# A minibinder against UPF0225 protein MARSALSMR5_03943

Target, UPF0225 protein MARSALSMR5_03943: MAPEITPDDCPCGSRQPYSTCCEPCHQGKPASSPEALMRSRYSAFVLNLTDYLKATWHTSTRPQDLDLTEAPKWVSLQVLSSDEGEHEGTVHFRALYRAGGGWGYLEENSRFVRDDERWYYVSGDTREGTLKPGRNESCPCGSGRKYKACCL

Starting binder: MSLVEKLEALANDLIRRAREKAEKYDEPQTAFNTFAQANIKFMDAYAEYMDLTDSEEAKRRLERIKDRFMREMDKLAEEVTEKARRLREQ

This is the structural model for those sequences.
């Protein structure tokens, strides 16, 4: 059964409240895994938490300036896979936005490292594209409903 | 100007601006945000112009412009990713 999205749901699409999912990380708790860090960073992009994004970037790759003024309105996050080693990890994800009555996406295989018991984002191999979901496919918005009954 | 001509001009302008951003930035996040905005602006116009166009020939011309735009944006995304890899590897 597809779970319903509630107003308190975390932007990251975990279907948990923000207060028990990403907010603790935004308040200073170390992310427990590469996936947890990735979800918290996605939520930070949605919420425009630029200080958090910079603080969780590994220093070797941290941008001097982070400009979110042209960022799209991210609609959903799809975590496709993740892997956690002792000091390194990866997350494969797709972030989606609306475009022209359809969908655009940014897809990345992100690398993370653990340093001083904290996970940091390092870099990723990024791609972009468009999506034309079938009417009976799960809606890209993450509601769990069929596309025809949700965002079509 | 016809809807076909308007869409072609928009595509060319968005590709040009996106290419400038791809060449200017070392970190990929700003470039990819710009690409997403270009995709939104283009696809919104494309969808509108397709709805307003009755001619099948004009629709095919609009679609060819869309296909070119998407190919050019894919190329820019690949260039940004490759640039980031090279800078990391020194």
């Amino acid at each position: 059964m597809a779970p319903e999205i509630t107003p308190d749901d975390c932007p990251c699409g975990s279907r948990q409240p923000y207060s028990t999912c990403c907010e603790p990380c935004h308040q200073g708790k170390p992310a427990s895994s590469p996936e947890a860090l990735m979800r918290s960073r996605y939520s930070a992009f949605v919420l425009n938490l630029t200080d958090y994004l910079k603080a969780t970037w590994h220093t070797s790759t941290r941008p001097q300036d982070l400009d979110l003024t042209e960022a799209p309105k991210w609609v959903s996050l799809q975590v496709l896979s993740s892997d956690e080693g002792e000091h390194e990890g990866t997350v494969h994800f797709r972030a989606l936005y609306r475009a022209g009555g359809g969908w655009g996406y940014l897809e990345e295989n992100s690398r993370f490292v653990r340093d001083d018991e904290r996970w940091y984002y390092v870099s990723g191999d990024t791609r972009e594209g468009t999506l034309k979901p079938g009417r009976n496919e799960s809606c890209p918005c993450g509601s769990g409903r069929k596309y025809k009954a949700c965002c079509l | 100007m016809s809807l076909v001509e308007k869409l072609e001009a928009l595509a060319n302008d968005l590709i040009r601006r996106a290419r400038e951003k791809a060449e200017k930035y070392d970190e990929p996040q700003t470039a990819f945000n710009t690409f997403a905005q270009a995709n939104i602006k283009f696809m919104d116009a494309y969808a509108e112009y397709m709805d307003l166009t009755d001619s099948e020939e004009a629709k095919r011309r609009l679609e060819r412009i869309k296909d070119r735009f998407m190919r050019e944006m894919d190329k820019l995304a690949e260039e940004v990713t490759e640039k980031a890899r090279r800078l990391r590897e020194q």

All structures and binding effects described here were predicted, and none were measured.

## Helix 2 of the binder

Step 1 made Ala36Gly + Asn39Ser in the starting binder. Ala36 had rested against target Pro72 and Tyr97, while Asn39 had hydrogen-bonded to target Tyr97 and Glu128. The variant greatly underperformed the start in silico and could not be placed reliably on the target. Glycine removes a methyl group and favors helices less, and serine has a shorter reach than asparagine, so either mutation could have been responsible.

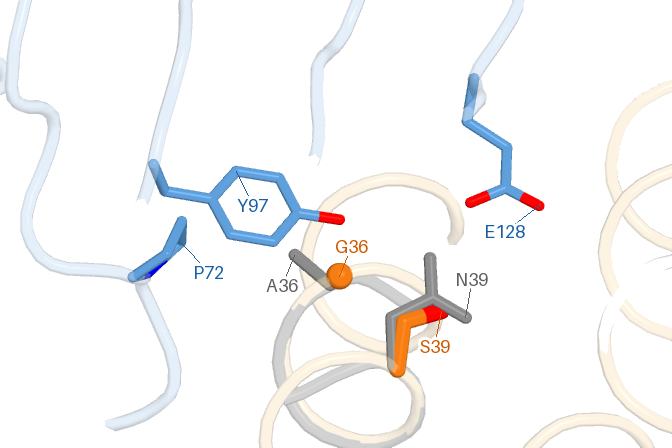
Ala36Gly + Asn39Ser overlaid on the earlier pose, with old side chains gray, new ones orange, and target Pro72, Tyr97 and Glu128 blue. Dashes in these pictures mark polar contacts in a single prediction; the discussion ignores those that don't recur across predictions.

Step 2, Gln37Tyr, replaced a residue that touched target Glu70 and hydrogen-bonded to the backbone of Glu70 and Ala71. This design underperformed the start by a wide margin, with no dependable binding mode. The starting interface may have relied on those bonds to hold the target loop.

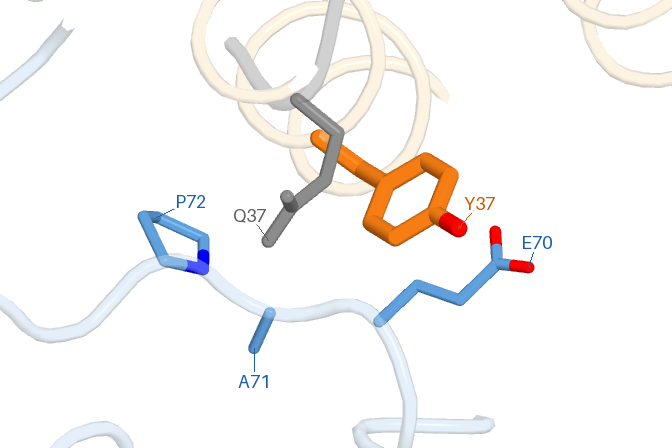
Gln37Tyr beside target Glu70, Ala71 and Pro72.

Step 3 combined Gln29Ile + Asn39Tyr. Gln29 had lain against target Trp57, and Asn39 had bridged target Tyr97 and Glu128. The pair heavily underperformed the start, and its position on the target was uncertain. Lost amide groups or added bulk could explain this, but the mutations were not tested separately.

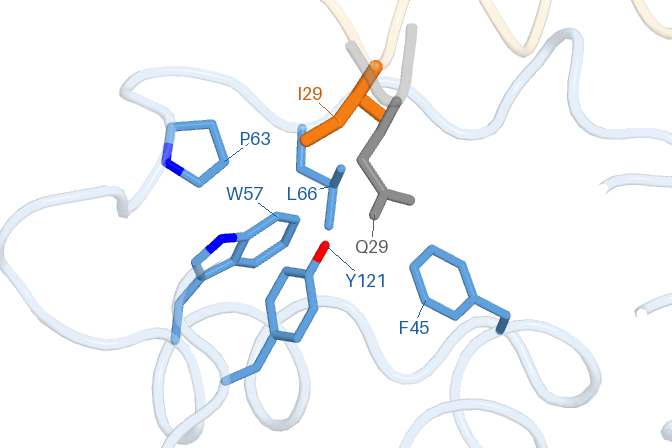
Gln29Ile overlaid on the earlier pose, near target Phe45, Trp57 and Tyr121.

In step 4, Phe32Tyr added a hydroxyl to a ring nestled among target Leu106, Thr126, Arg127 and Glu128. It greatly underperformed in silico, so the start remained the current lead. No convincing complex emerged, perhaps because the hydroxyl would have been buried without a partner.

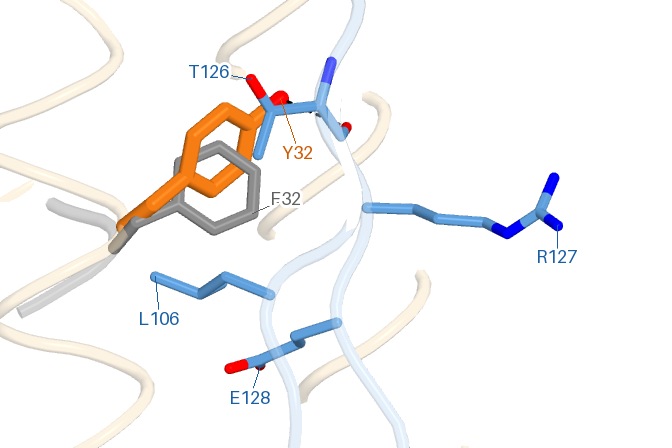
Phe32Tyr among target Leu106, Thr126, Arg127 and Glu128.

Step 5, Ile40Glu, changed a side chain that leaned on target Tyr97. It outperformed the start by a wide margin in silico and became the current lead. Glu40 kept the Tyr97 contact, reached target Pro72 and hydrogen-bonded to the backbone of target Lys73. Its methylene groups probably preserved the packing while its carboxylate anchored the loop.

Elsewhere, binder Lys24 gained a salt bridge to target Asp65, and target Glu70 gained a contact from binder Lys21 and a hydrogen bond from binder Tyr25. Binder Glu27 left target Pro63, binder Gln29 left target Trp57, and binder Gln37 lost its bond to the Glu70 backbone.

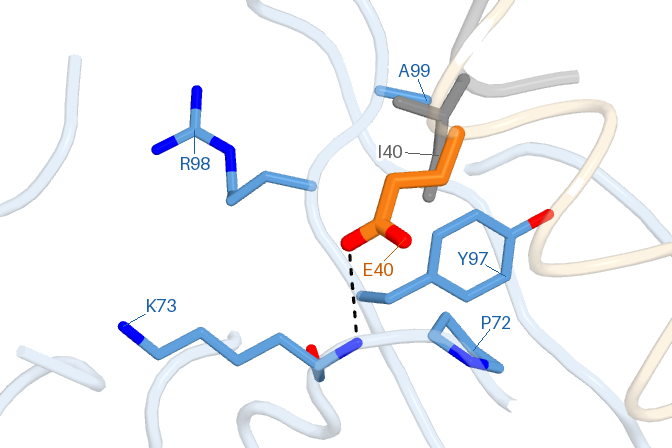
Ile40Glu beside target Pro72, Lys73 and Tyr97.

## The binder loop and the start of helix 2

Step 6 made Glu27Phe at a loop position that now touched target Trp57. The variant severely underperformed the current lead and had no trustworthy placement. An aromatic neighbor was evidently no guarantee that a ring would fit, and this loop may prefer a flexible, polar residue.

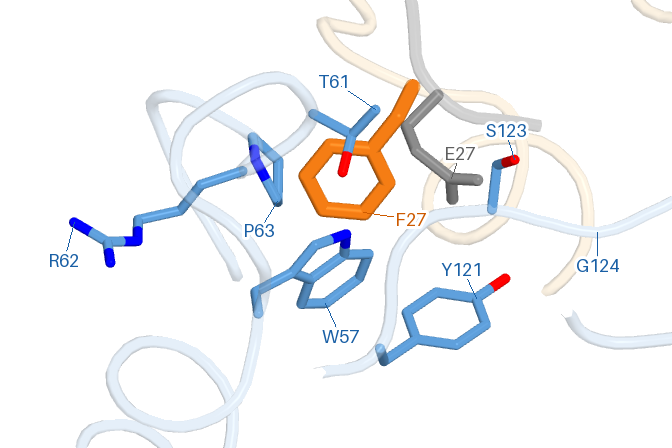
Glu27Phe overlaid on the earlier pose, near target Trp57, Pro63 and Tyr121.

Step 7, Tyr25Arg, replaced the loop residue that hydrogen-bonded to target Glu70. It underperformed the current lead by a large margin, leaving the binding mode unresolved. Although arginine might seem suited to this acidic stretch of the target, its charge apparently could not substitute for tyrosine's rigid ring and hydroxyl.

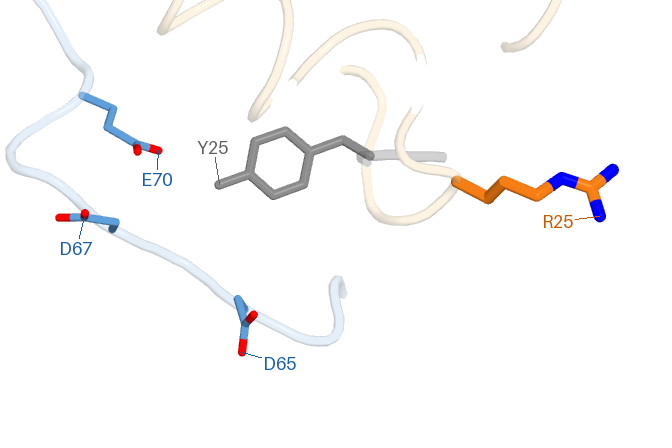
Tyr25Arg overlaid on the earlier pose, near target Asp65, Asp67 and Glu70.

Step 8 introduced Pro28Asp + Phe32Leu. Pro28 had only grazed target Gly124 and Thr126, whereas Phe32 sat against target Leu106 and the strand from Thr126 to Glu128. In silico, the pair greatly underperformed the current lead and gave no reliable complex. Leucine may have covered the strands less well than a flat ring, though exchanging proline for a charged residue could also have hurt.

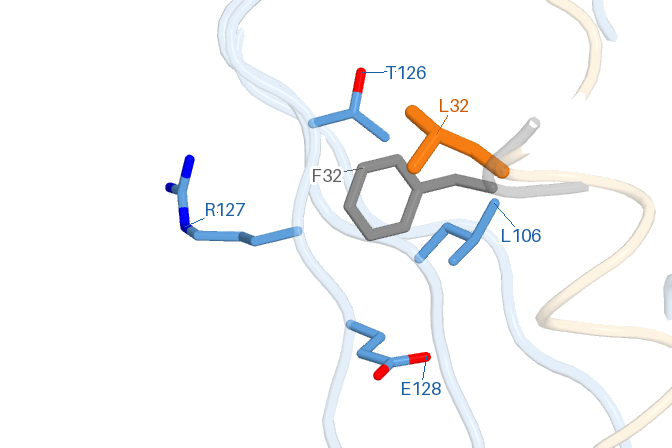
Phe32Leu overlaid on the earlier pose, among target Leu106, Thr126, Arg127 and Glu128.

## Around the target's Glu70 loop

Step 9 tested Glu27Met + Gln37Val. Glu27 had touched target Trp57, while Gln37 lay along target Glu70, Ala71 and Pro72 and hydrogen-bonded to the backbone of Thr69 and Ala71. The variant underperformed the current lead. Met27 reached target Tyr121 and Ser123 as well as Trp57, and Val37 kept the packing without the hydrogen bonds. Binder Lys24 lost its salt bridge to target Asp65, and binder Thr30 parted from target Trp57. The lost polar interactions plausibly outweighed the added packing.

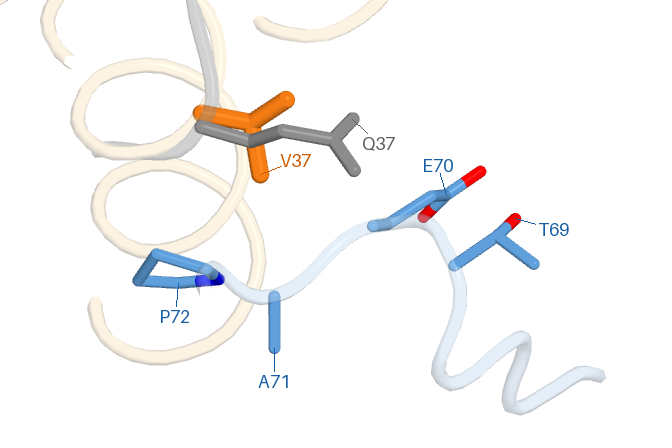
Gln37Val beside target Thr69, Glu70, Ala71 and Pro72.

Step 10 paired Asn33Ile + Gln37Phe. Asn33 had touched target Ala71, and Gln37 had held the target loop through packing and backbone hydrogen bonds. This design outperformed the current lead in silico and took its place, carrying Glu40 forward. Ile33 contacted target Phe45, Ala71 and Trp74, while Phe37 lay against target Glu70 and Ala71. Binder Arg17 gained a salt bridge to target Glu70, and binder Tyr25 switched its hydrogen bonding from that residue to target Asp65. Binder Lys21 and Thr30 lost their packing against target Glu70 and Pro63, respectively. Burying isoleucine against aromatic residues was a plausible source of the gain, but neither mutation was isolated.

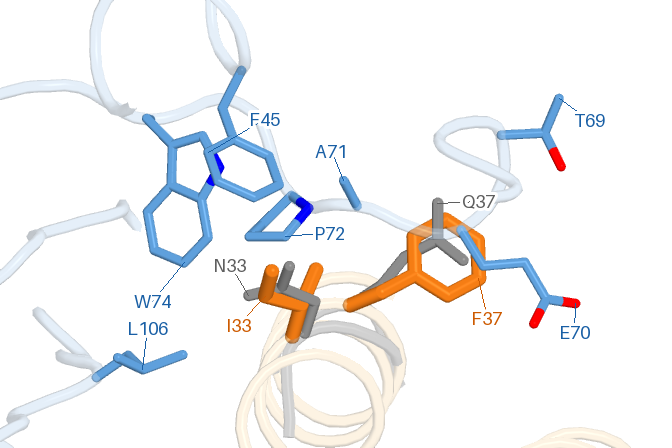
Asn33Ile + Gln37Phe near target Phe45, Glu70, Ala71 and Trp74.

Step 11 made Arg17Leu + Asp44Tyr. Arg17, in helix 1, had paired with target Glu70, and Asp44, in helix 2, had hydrogen-bonded to the backbone of target Gly100. The result heavily underperformed the current lead. The binder was modelled in a different pose, with Leu17 brushing target Pro7 and Tyr44 against target Ala2, Pro3 and Leu152. Removing both polar anchors may have destabilized the original arrangement.

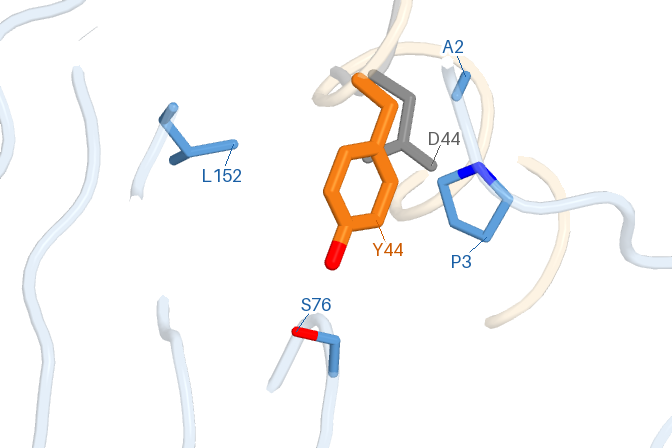
Asp44Tyr near target Ala2, Pro3 and Leu152, with the old binder overlaid on the new pose.

Step 12 combined Asn12Glu + Phe37Tyr. Asn12, in helix 1, had no persistent target contact, while Phe37 touched target Glu70 and Ala71. The variant roughly matched the current lead and was not adopted. Glu12 also stayed unengaged, Tyr37 kept the same neighbors, and binder Tyr25 lost a hydrogen bond to target Asp65. Tyrosine had been costly here in step 2, which suggested that Glu40, Ile33 or both had reduced the need for glutamine's hydrogen bonds.

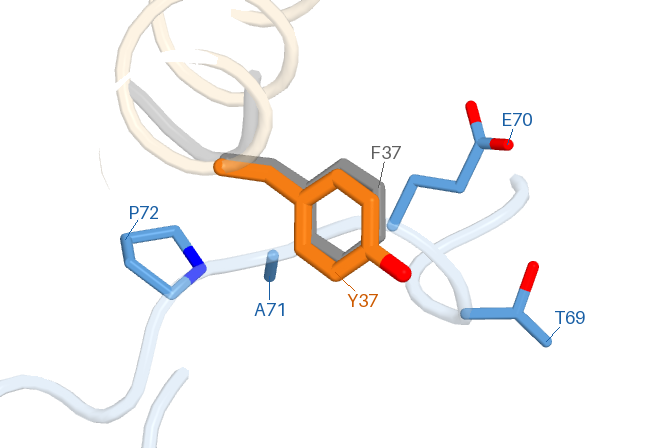
Phe37Tyr beside target Thr69, Glu70, Ala71 and Pro72.

## The target's strands and neighboring loop

Step 13, Phe32Trp, enlarged the ring facing target Leu106, Thr126, Arg127 and Glu128. It performed on a par with the current lead, which was retained. Trp32 kept those partners, binder Thr30 reached target Pro63, and binder Ala36 reached target Leu106. These gains may have been offset by the loss of the salt bridges from binder Lys21 and Lys24 and of binder Tyr25's contact with Pro63.

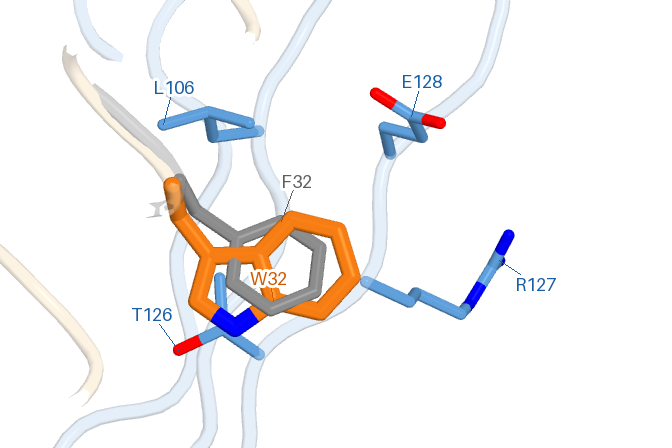
Phe32Trp among target Leu106, Thr126, Arg127 and Glu128.

Step 14 tested Phe37Tyr alone, at the ring lying against target Glu70 and Ala71. In silico it was about level with the current lead, which stayed. Tyr37 additionally touched target Pro72, while binder Tyr25 again lost a bond to target Asp65. The hydroxyl appeared to offer no net benefit.

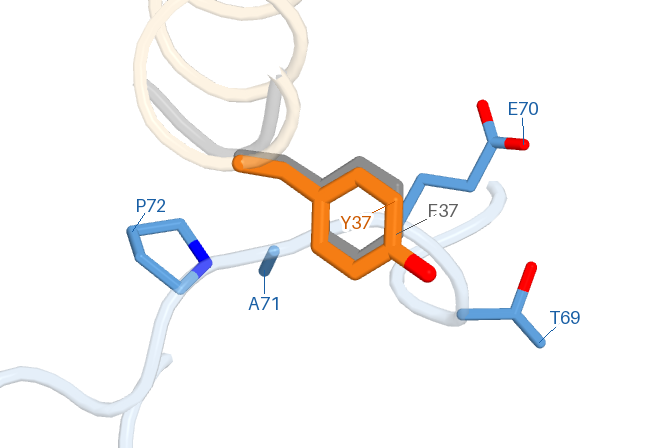
Phe37Tyr with target Thr69, Glu70, Ala71 and Pro72.

Step 15 made Phe37Met + Arg88Ile. Phe37 had touched target Glu70 and Ala71, and Arg88, in helix 3, had formed a salt bridge with target Asp125 while lying near the like-charged target Arg111. Performance was essentially unchanged, and the current lead stood. Met37 contacted target Glu70, Ala71 and Pro72, whereas Ile88 made no lasting contact. Methionine probably stood in for the ring, and losing an attraction together with a repulsion may have cancelled out.

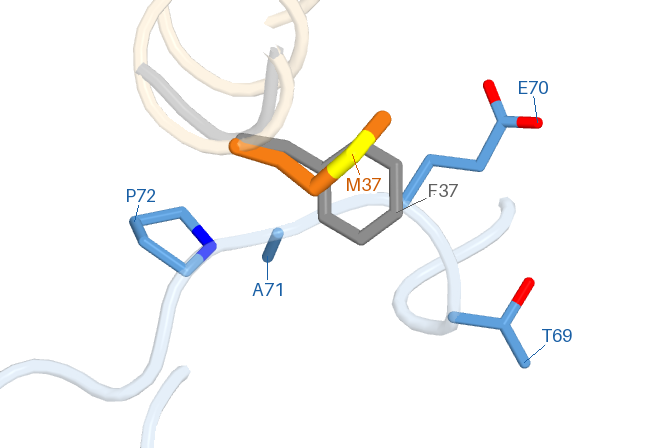
Phe37Met beside target Thr69, Glu70, Ala71 and Pro72.

## The whole interface

The best design came from step 10. It carried Asn33Ile + Gln37Phe + Ile40Glu, far outperformed the start in silico and had a confidently predicted interface.

Final binder: MSLVEKLEALANDLIRRAREKAEKYDEPQTAFITFAFANEKFMDAYAEYMDLTDSEEAKRRLERIKDRFMREMDKLAEEVTEKARRLREQ

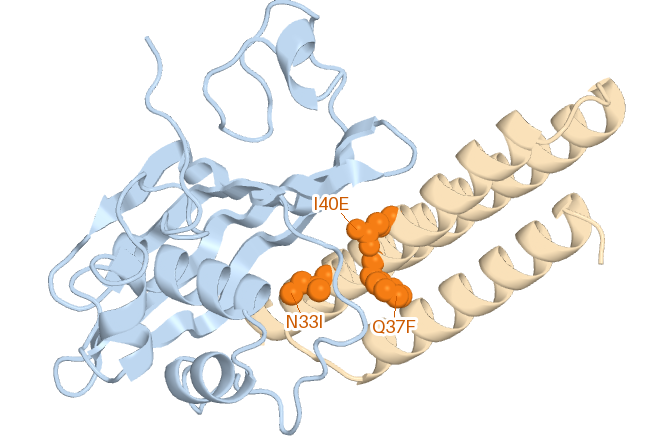
The final complex, with the target pale blue, the binder pale orange and side chains that differ from the start as orange spheres.

The predictions favored an interface carried by binder helix 2. The clearest gain came from glutamate at position 40, bonded to the backbone of target Lys73. Position 32 suited phenylalanine or tryptophan against the target's strands. Isoleucine at 33, facing target Phe45 and Trp74, was favored together with phenylalanine at 37, where tyrosine or methionine then served about equally well.

Around this core, the favored binder kept Ala36 against target Pro72 and Tyr97, with Asn39 and Asp44 as hydrogen-bonding partners. Its Arg17, Lys21, Lys24 and Tyr25 complemented the target's acidic Asp65 and Glu70.

The predictions disfavored tyrosine at binder position 32, arginine at 25 and phenylalanine at 27, as well as tyrosine at 37 in the starting background. Replacing binder Arg17, Pro28, Gln29, Ala36, Asn39 or Asp44 also looked risky, although that evidence came only from paired mutations.